The starting design is a 63-residue minibinder against a B30.2/SPRY domain-containing protein from Streblomastix strix. All structures and binding effects described here are computed, and none has been measured.

Target sequence: MPGHKKQNIFKHDNTEAKCTITSDPIISDGIVYYETVFEKHDGQYAFGIGIADSTVVFQPNKGPWDEGNDKKTIYYRCDGRLLHINYGPHNQDFVCGQKIGAEVNMISSPRKLTFFVNDVEQQYYVINIPQAIRFWSYIIHPNSSFRVTRFERRSSSSAHGVKGSRQLECGKDWSKN

Starting binder sequence: MAIEIPQNSPPADGGSVLAYITDDGVILLASREDVERLRRANPDVPVADSIERAREILEEARR

This is the structural model for those sequences.
Amino acid sequence: MPGHKKQNIFKHDNTEAKCTITSDPIISDGIVYYETVFEKHDGQYAFGIGIADSTVVFQPNKGPWDEGNDKKTIYYRCDGRLLHINYGPHNQDFVCGQKIGAEVNMISSPRKLTFFVNDVEQQYYVINIPQAIRFWSYIIHPNSSFRVTRFERRSSSSAHGVKGSRQLECGKDWSKN
Amino acid sequence: MAIEIPQNSPPADGGSVLAYITDDGVILLASREDVERLRRANPDVPVADSIERAREILEEARR
């Protein structure tokens, strides 16, 4: 249906500046899915999605890792890498036009974060995520943009597991096996 | 913790946070500096001066 999603685009201006744009509300219960499509990135600069502890307030021109926030965020970067505290393993890399999703499940024990690319569940998932979080999208490239294509509560998890799936634990340095 | 109840509270650091309200009713948050930088690039996106005001606008629009 033309026109029913016209105002879901966030556009970067013509400068190079780190923009970590969070969403409201804070998520502390239920199962919630956040989905973004990125546009007009040439692959020269990083972009991606993630979650932040609800206490994080990103300052101007700061990325998800700046000011000690690397310990309070989980960042799914366009090269597929997961970042938290340090560099982690890779899920699928992604490019503009693909649907990049994150599901938080606050009902499960432990609390769980699962990623999706074009609705395909990713191999690495994260447990023990903070009890209250915000979703965010990150862009830096001049004139790039993102669209929030879904932000919805769900009655059941879409994370059914994939062959060879691997668990990561929030609060741990994933570069240290 | 007292911070769990006042979800409508301003950020703890006292900085200005301007909210974007997307057509689908998604509230996006950025610092005042980032919003002012990006407002010209996003002329059709409504902006509120606070999270609380953005939530009020969204609630009114859902009637």
């Amino acid at each position: 249906m033309p026109g029913h999603k016209k105002q879901n685009i966030f556009k970067h201006d013509n400068t190079e500046a780190k923009c970590t744009i969070t969403s409201d509300p804070i998520i502390s219960d239920g199962i919630v899915y956040y989905e973004t499509v990125f546009e007009k990135h040439d692959g020269q600069y990083a972009f991606g999605i993630g979650i932040a502890d609800s206490t994080v307030v990103f300052q101007p021109n700061k990325g998800p890792w700046d000011e000690g926030n690397d310990k309070k965020t989980i960042y799914y970067r366009c090269d597929g890498r997961l970042l938290h505290i340090n560099y982690g393993p890779h899920n699928q890399d992604f490019v503009c036009g693909q649907k990049i999703g994150a599901e938080v499940n606050m009902i499960s024990s432990p609390r769980k974060l699962t990623f999706f690319v074009n609705d395909v569940e990713q191999q690495y998932y994260v447990i023990n995520i903070p009890q209250a979080i915000r979703f965010w999208s990150y862009i830096i490239h001049p004139n790039s943009s993102f669209r929030v294509t879904r932000f919805e509560r769900r009655s059941s998890s879409s994370a059914h597991g994939v062959k060879g799936s691997r668990q990561l634990e929030c609060g741990k340095d994933w570069s240290k096996n | 913790m007292a911070i769990e109840i006042p979800q409508n509270s301003p950020p703890a650091d006292g900085g200005s946070v301007l909210a974007y309200i997307t057509d689908d009713g998604v509230i996006l948050l950025a610092s005042r500096e980032d919003v002012e930088r990006l407002r010209r690039a996003n002329p059709d996106v409504p902006v509120a001066d606070s999270i609380e005001r953005a939530r009020e606008i969204l609630e009114e629009a859902r009637r």

The binder's second strand pairs with a target strand, with backbone hydrogen bonds running from binder I27 to target D24 and from binder L29 to target T22. Binder V26 and L28 lie on a hydrophobic patch that includes target I21, F146, V148 and F151. The binder's first helix sets L38 against target F10 and A41 against target K11, while R55 in its second helix forms a salt bridge with target D24.

Each variant is compared with the parent sequence, meaning the best design up to that point.

## Variant 1

In the Y20→F + D24→E + L29→I + R40→K variant, predicted recognition of the target is better. In a binder loop, D24 only grazes target N8 and V148, whereas glutamate, one methylene longer, hydrogen-bonds to N8. Binder I29 gives up leucine's packing on target S23 and R134, but keeps the backbone pairing with target T22 and adds a hydrogen bond to it. Its β-branched side chain is also well suited to a strand.

Binder positions 20 and 40 make no lasting contact before or after. Elsewhere, binder R37 leaves target A17 and gains a salt bridge with target D13. The new polar contacts may explain the gain, though no single substitution can be credited. All four are carried forward in the new parent sequence.

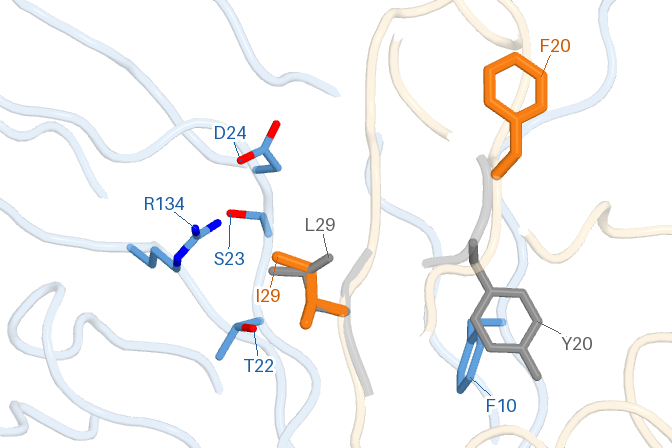
L29→I and Y20→F with target F10, T22, D24 and R134, showing old side chains in gray, new ones in orange and target residues in blue. These views use one predicted model apiece and draw its polar contacts as dashes; a bond that most other predictions lack is treated as absent in the text.

## Variant 2

E33→Y + L38→E + A41→L weakens predicted binding. All three sit in the binder's first helix. Y33 rests on target P60 as glutamate does, and L41 adds target H12 to alanine's contacts. Binder L38 lies against target F10, H12 and D13; E38 keeps only F10 of these and turns to target K11, hydrogen-bonding to its backbone.

Binder R37 loses its salt bridge, and binder N42 its hydrogen bond to the target K11 backbone. A carboxylate is costly to desolvate beside a phenyl ring, which may add to these losses. The parent sequence stays.

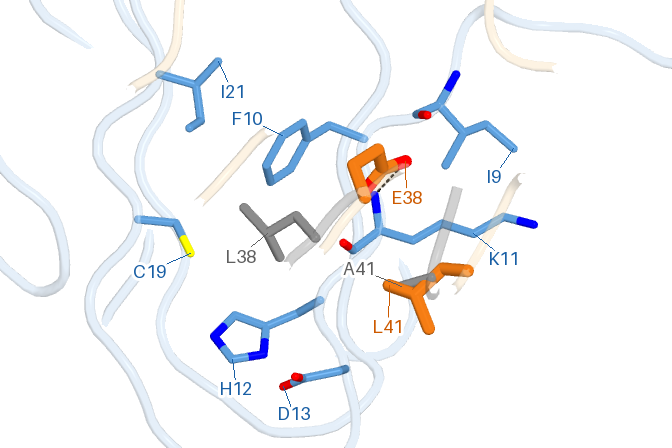
L38→E and A41→L with target F10, K11, H12 and D13.

## Variant 3

E4→M + D13→A + D34→E + A41→K appears strongly detrimental to predicted binding. The variant cannot be placed reliably on the target, so only the old contacts can guide us. Binder E4 has no stable partner, binder D13 just brushes target Q59 and P60, and binder D34 rests on that proline. Binder A41 fits against target K11 and D13, where a lysine might be crowded or repelled by K11. None of the four is kept.

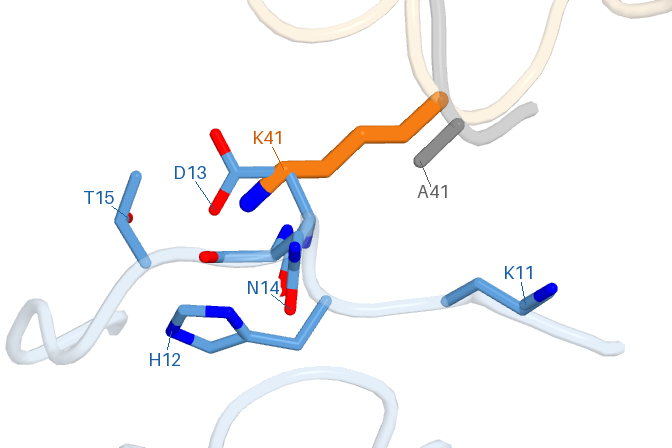
A41→K laid onto the parent's pose, with target K11 through T15.

## Variant 4

Computed binding strength for A2→I + E24→V + R37→F + I51→M is far lower than for the parent sequence, and no dependable complex emerges. In the parent, binder E24 hydrogen-bonds to target N8, while binder R37 pairs with target D13 and hydrogen-bonds to target T15. Valine and phenylalanine side chains can make none of these bonds, a plausible reason for the drop. Binder I51, which touches target D24, may also matter; binder A2 has no regular contact.

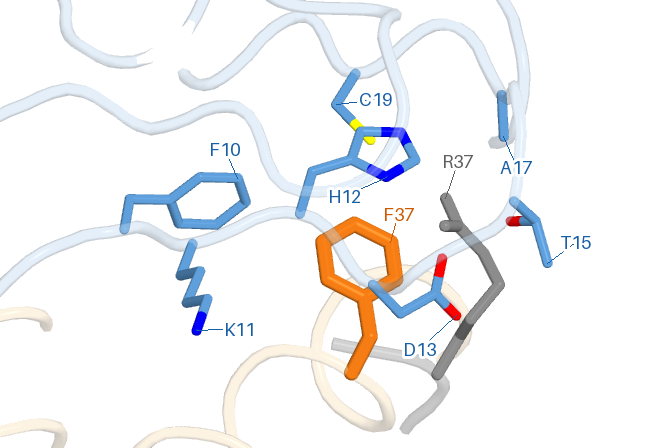
R37→F with target D13, T15, A17 and their neighbours.

## Variant 5

In the I27→L + S31→F + R55→N variant, modelled recognition is much poorer, and the binder's position is uncertain. Asparagine lacks the charge for the salt bridge from binder R55 to target D24. Binder I27 pairs with the backbone of that same aspartate, and leucine favors a strand less. Phenylalanine may also be too large where binder S31 meets target P60. Any of these could contribute.

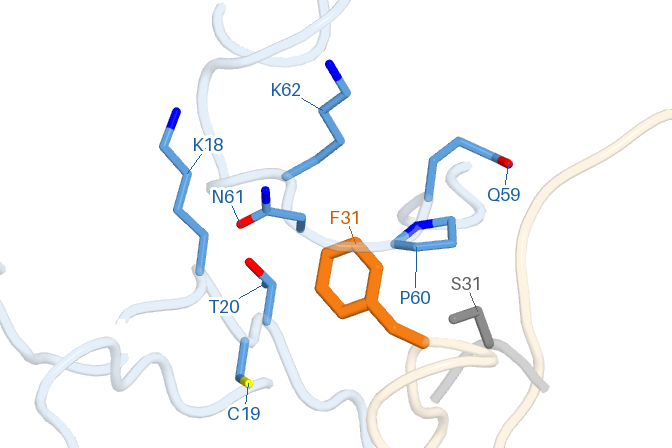
S31→F superimposed on the parent's pose, with target K18, C19, P60 and N61.

## Variant 6

E4→Y + L28→M + I51→L is predicted to weaken binding. Binder L28 contacts target F10, I21, S23 and F146; methionine loses F10 and picks up target T22 and V148. Binder L51 still touches target D24, and Y4 finds no steady partner.

The whole binder shifts: its L18, F20 and E24 now meet target F10, N8 and R150, respectively, while its I29 stops packing against target D24. New contacts need not mean a better fit, and the more compact leucine may seat the strand better than flexible methionine.

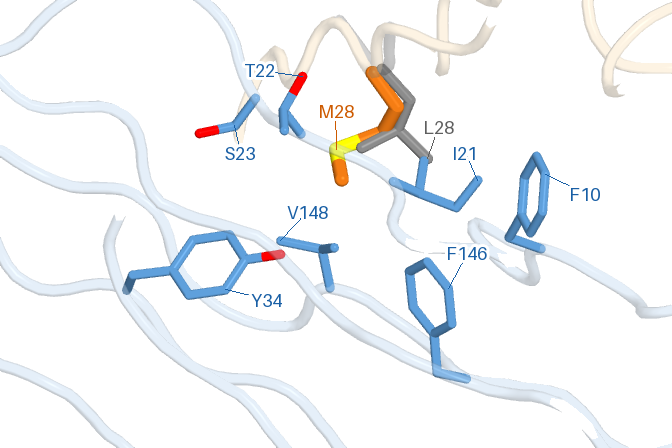
L28→M with target F10, I21, F146 and V148.

## Variant 7

I21→Q + T22→W + I27→H appears highly detrimental to computed binding, with no trustworthy arrangement of the two chains. Binder T22, in the first strand, lies against target N8, where tryptophan may not fit. Histidine replaces a good strand former at binder position 27, opposite target D24. Binder I21 has no lasting target contact, so any effect of glutamine there might act through the binder's own fold.

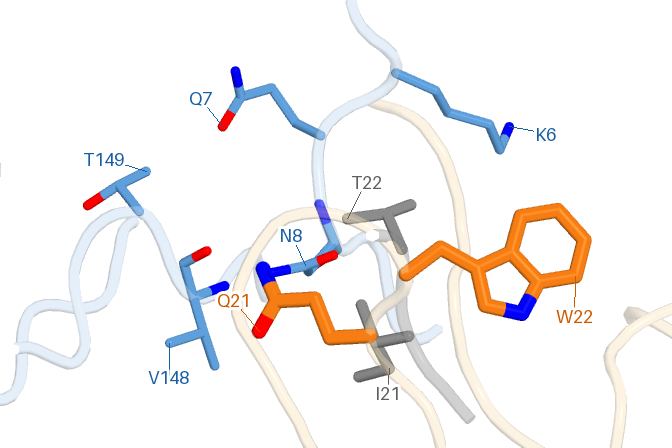
T22→W and I21→Q laid onto the parent's pose, with target K6, Q7, N8 and V148.

## Variant 8

Predicted binding strength for E4→D + L38→Y + I51→W falls far below that of the parent sequence. No reliable binding mode is found. Binder L38 normally nestles among target F10, H12 and D13, and binder I51 against target D24, while position 4 lacks a stable contact. Both contact sites receive large aromatic rings, so crowding is a reasonable, though unproven, explanation.

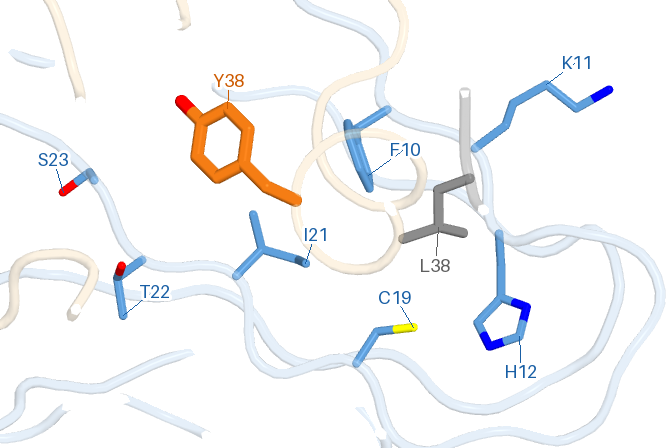
L38→Y overlaid on the parent's pose, with target F10, H12, C19 and I21.

## Variant 9

In the G25→A + V26→L + D34→F variant, expected recognition is far poorer, and the docking is unresolved. Binder G25 makes no steady contact, but glycine permits backbone angles that alanine disfavors, which could matter at the start of the second strand. Binder V26 meets the hydrophobic patch at target V148, where a longer leucine might push the paired strands apart. Phenylalanine also adds bulk where binder D34 touches target P60.

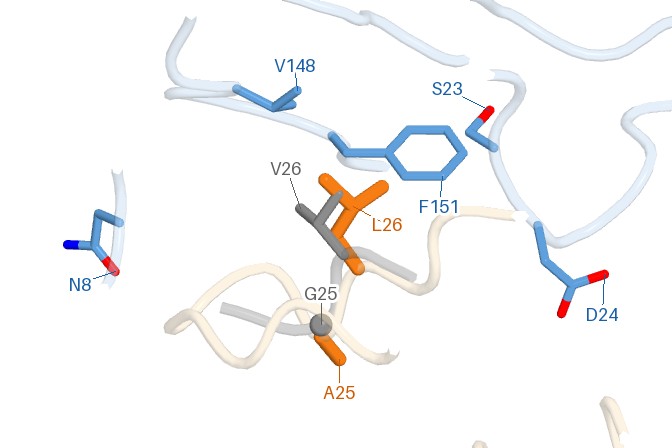
V26→L and G25→A with target N8, D24, V148 and F151.

## Variant 10

I29→L + D34→Y + R55→I greatly weakens modelled binding and leaves no credible placement. Isoleucine cannot maintain the salt bridge from binder R55 to target D24, and tyrosine enlarges the side chain next to target P60. Leucine at binder position 29 pairs with target T22 in the starting design, so it is not inherently incompatible with the interface. Loss of R55, shared with variant 5, is a suspect, but neither variant isolates it.

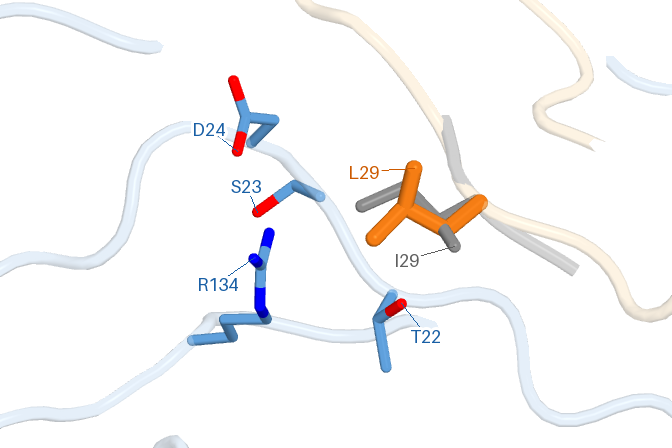
I29→L with target T22, S23, D24 and R134.

## Variant 11

E24→D + D34→Y + L38→F appears detrimental to predicted binding. Binder Y34 keeps the contact with target P60, adds target C19, and hydrogen-bonds to the backbone of target K18 and N61. Binder F38 retains leucine's partners and also reaches C19. The shortened binder D24, however, loses the hydrogen bond to target N8.

That loss may outweigh the additions, or the rings may carry a cost that contacts do not reveal. Since Y34 can be accommodated here, it probably does not explain variant 10 alone.

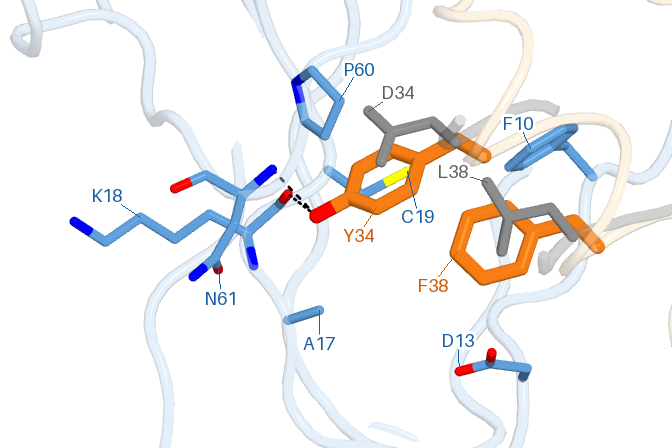
L38→F and D34→Y with target F10, K18, C19, P60 and N61.

## Variant 12

Modelled binding strength for I27→V + I29→L + D34→N is much lower than for the parent sequence, with no well-defined complex. The substitutions look conservative, but two alter the binder residues that pair with target D24 and T22, and the third removes a charge beside target P60. The paired strand may be sensitive to side-chain shape, although the old contacts do not explain so large a drop.

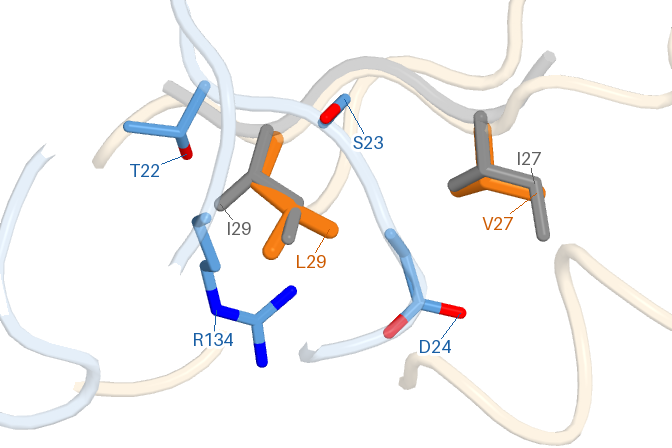
I29→L and I27→V with target T22, S23, D24 and R134.

## Variant 13

In the S31→Y + D34→V + A41→W variant, computed recognition is poorer. Binder positions 31 and 34 touch target P60 both before and after. Binder W41 keeps alanine's contacts with target K11 and D13 and extends to target N14. These contacts offer no clear cause. Valine's low helix propensity or partly exposed aromatic rings might be responsible, and the parent sequence is retained.

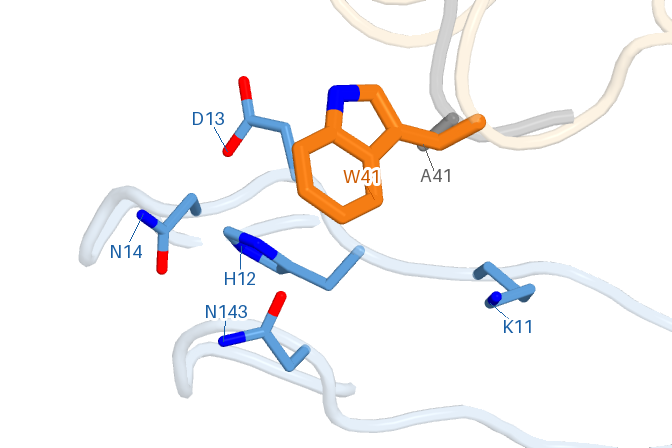
A41→W with target K11, H12, D13 and N14.

## Variant 14

S16→D + P46→R + A61→R greatly improves predicted binding. The positions lie in a binder loop, the third strand and the second helix, respectively. None touches the target steadily before or after, so direct contacts do not explain the gain.

Replacing proline restores a backbone NH and could regularize the strand, while the new charges could stabilize the binder's surface. These are inferences, and the three effects cannot be separated. All three substitutions are carried forward into the parent sequence.

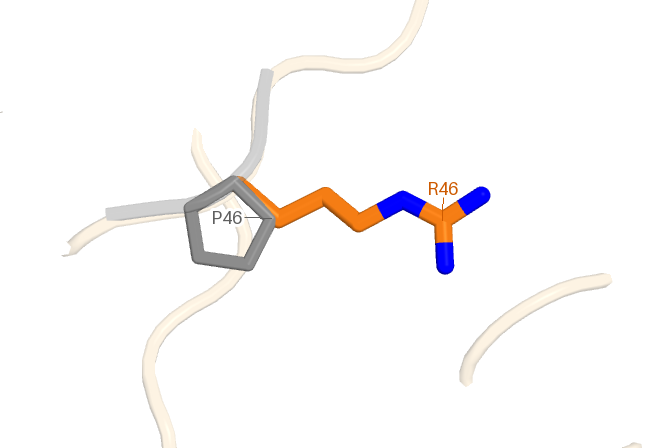
P46→R, with no target residue near enough to be drawn.

## Variant 15

V26→I + L28→Y + I29→L appears severely detrimental to modelled binding, and the binder's location becomes uncertain. In the parent, binder V26 touches target V148, binder L28 sits among target F10, I21 and F146, and binder I29 pairs with target T22. Tyrosine would bring extra bulk and a hydroxyl into a hydrophobic site, possibly disturbing the strand pairing just as two nearby side chains change shape.

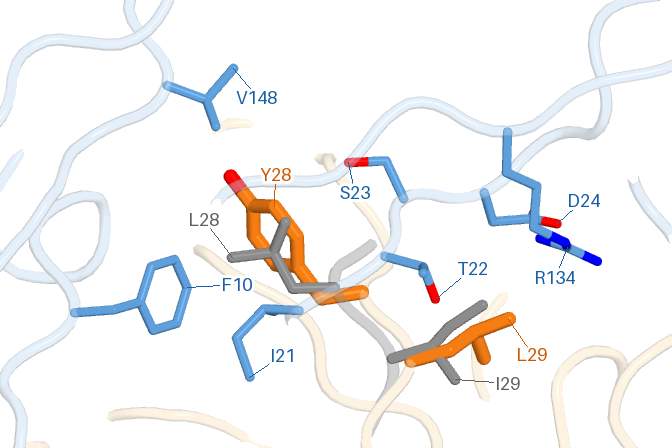
L28→Y and I29→L with target F10, I21, T22, D24 and V148.

## Variant 16

Expected binding strength for F20→R + I29→Y + V45→Y + I51→D is far below that of the parent sequence, and no convincing complex is obtained. In the current parent, binder F20 rests on target F10, binder V45 on target N8, and binder I29 and I51 on target D24. Arginine removes an aromatic contact, aspartate would face a like charge, and the tyrosines may crowd their sites. The parent sequence is unchanged.

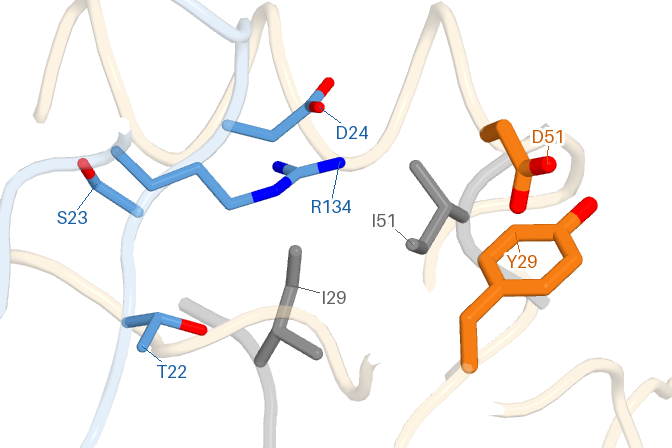
I29→Y and I51→D laid onto the parent's pose, with target T22, S23, D24 and R134.

## What the predictions favor

The best design is variant 14, which carries S16→D + Y20→F + D24→E + L29→I + R40→K + P46→R + A61→R and is predicted to bind far better than the starting design.

Final binder sequence: MAIEIPQNSPPADGGDVLAFITDEGVILIASREDVERLRKANPDVRVADSIERAREILEERRR

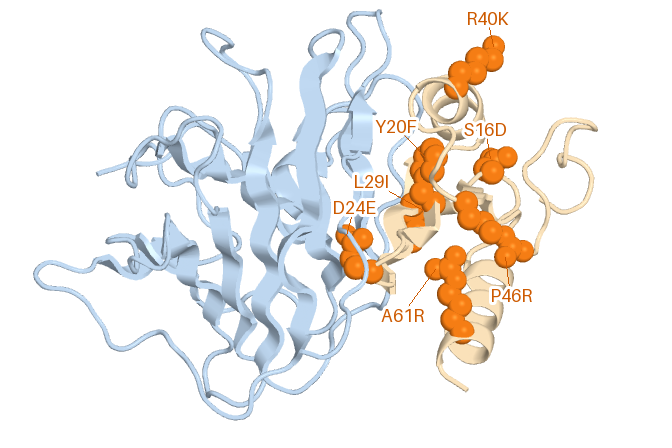
The final complex, with the target in pale blue, the binder in pale orange and side chains that differ from the start as orange spheres.

Because substitutions always come in groups, preferences at single positions remain inferences. The predictions favor a binder strand paired with target T22 and D24, with isoleucine at binder positions 27 and 29. They favor modest aliphatic side chains on the hydrophobic surface: binder V26 on target V148, binder L28 among target F10, I21 and F146, and binder L38 beside F10.

Around this core, they favor polar side chains long enough to reach their partners: binder E24 to target N8, binder R37 to target D13 and T15, and binder R55 to target D24. Small residues suit binder positions 31 and 41, and aspartate suits position 34. Away from the interface, binder D16, R46 and R61 are favored as a set. The changes to avoid, on these predictions, are reshaping the paired strand, removing the salt-bridging arginines, putting charge into packing positions, and adding large rings simply to touch more of the target.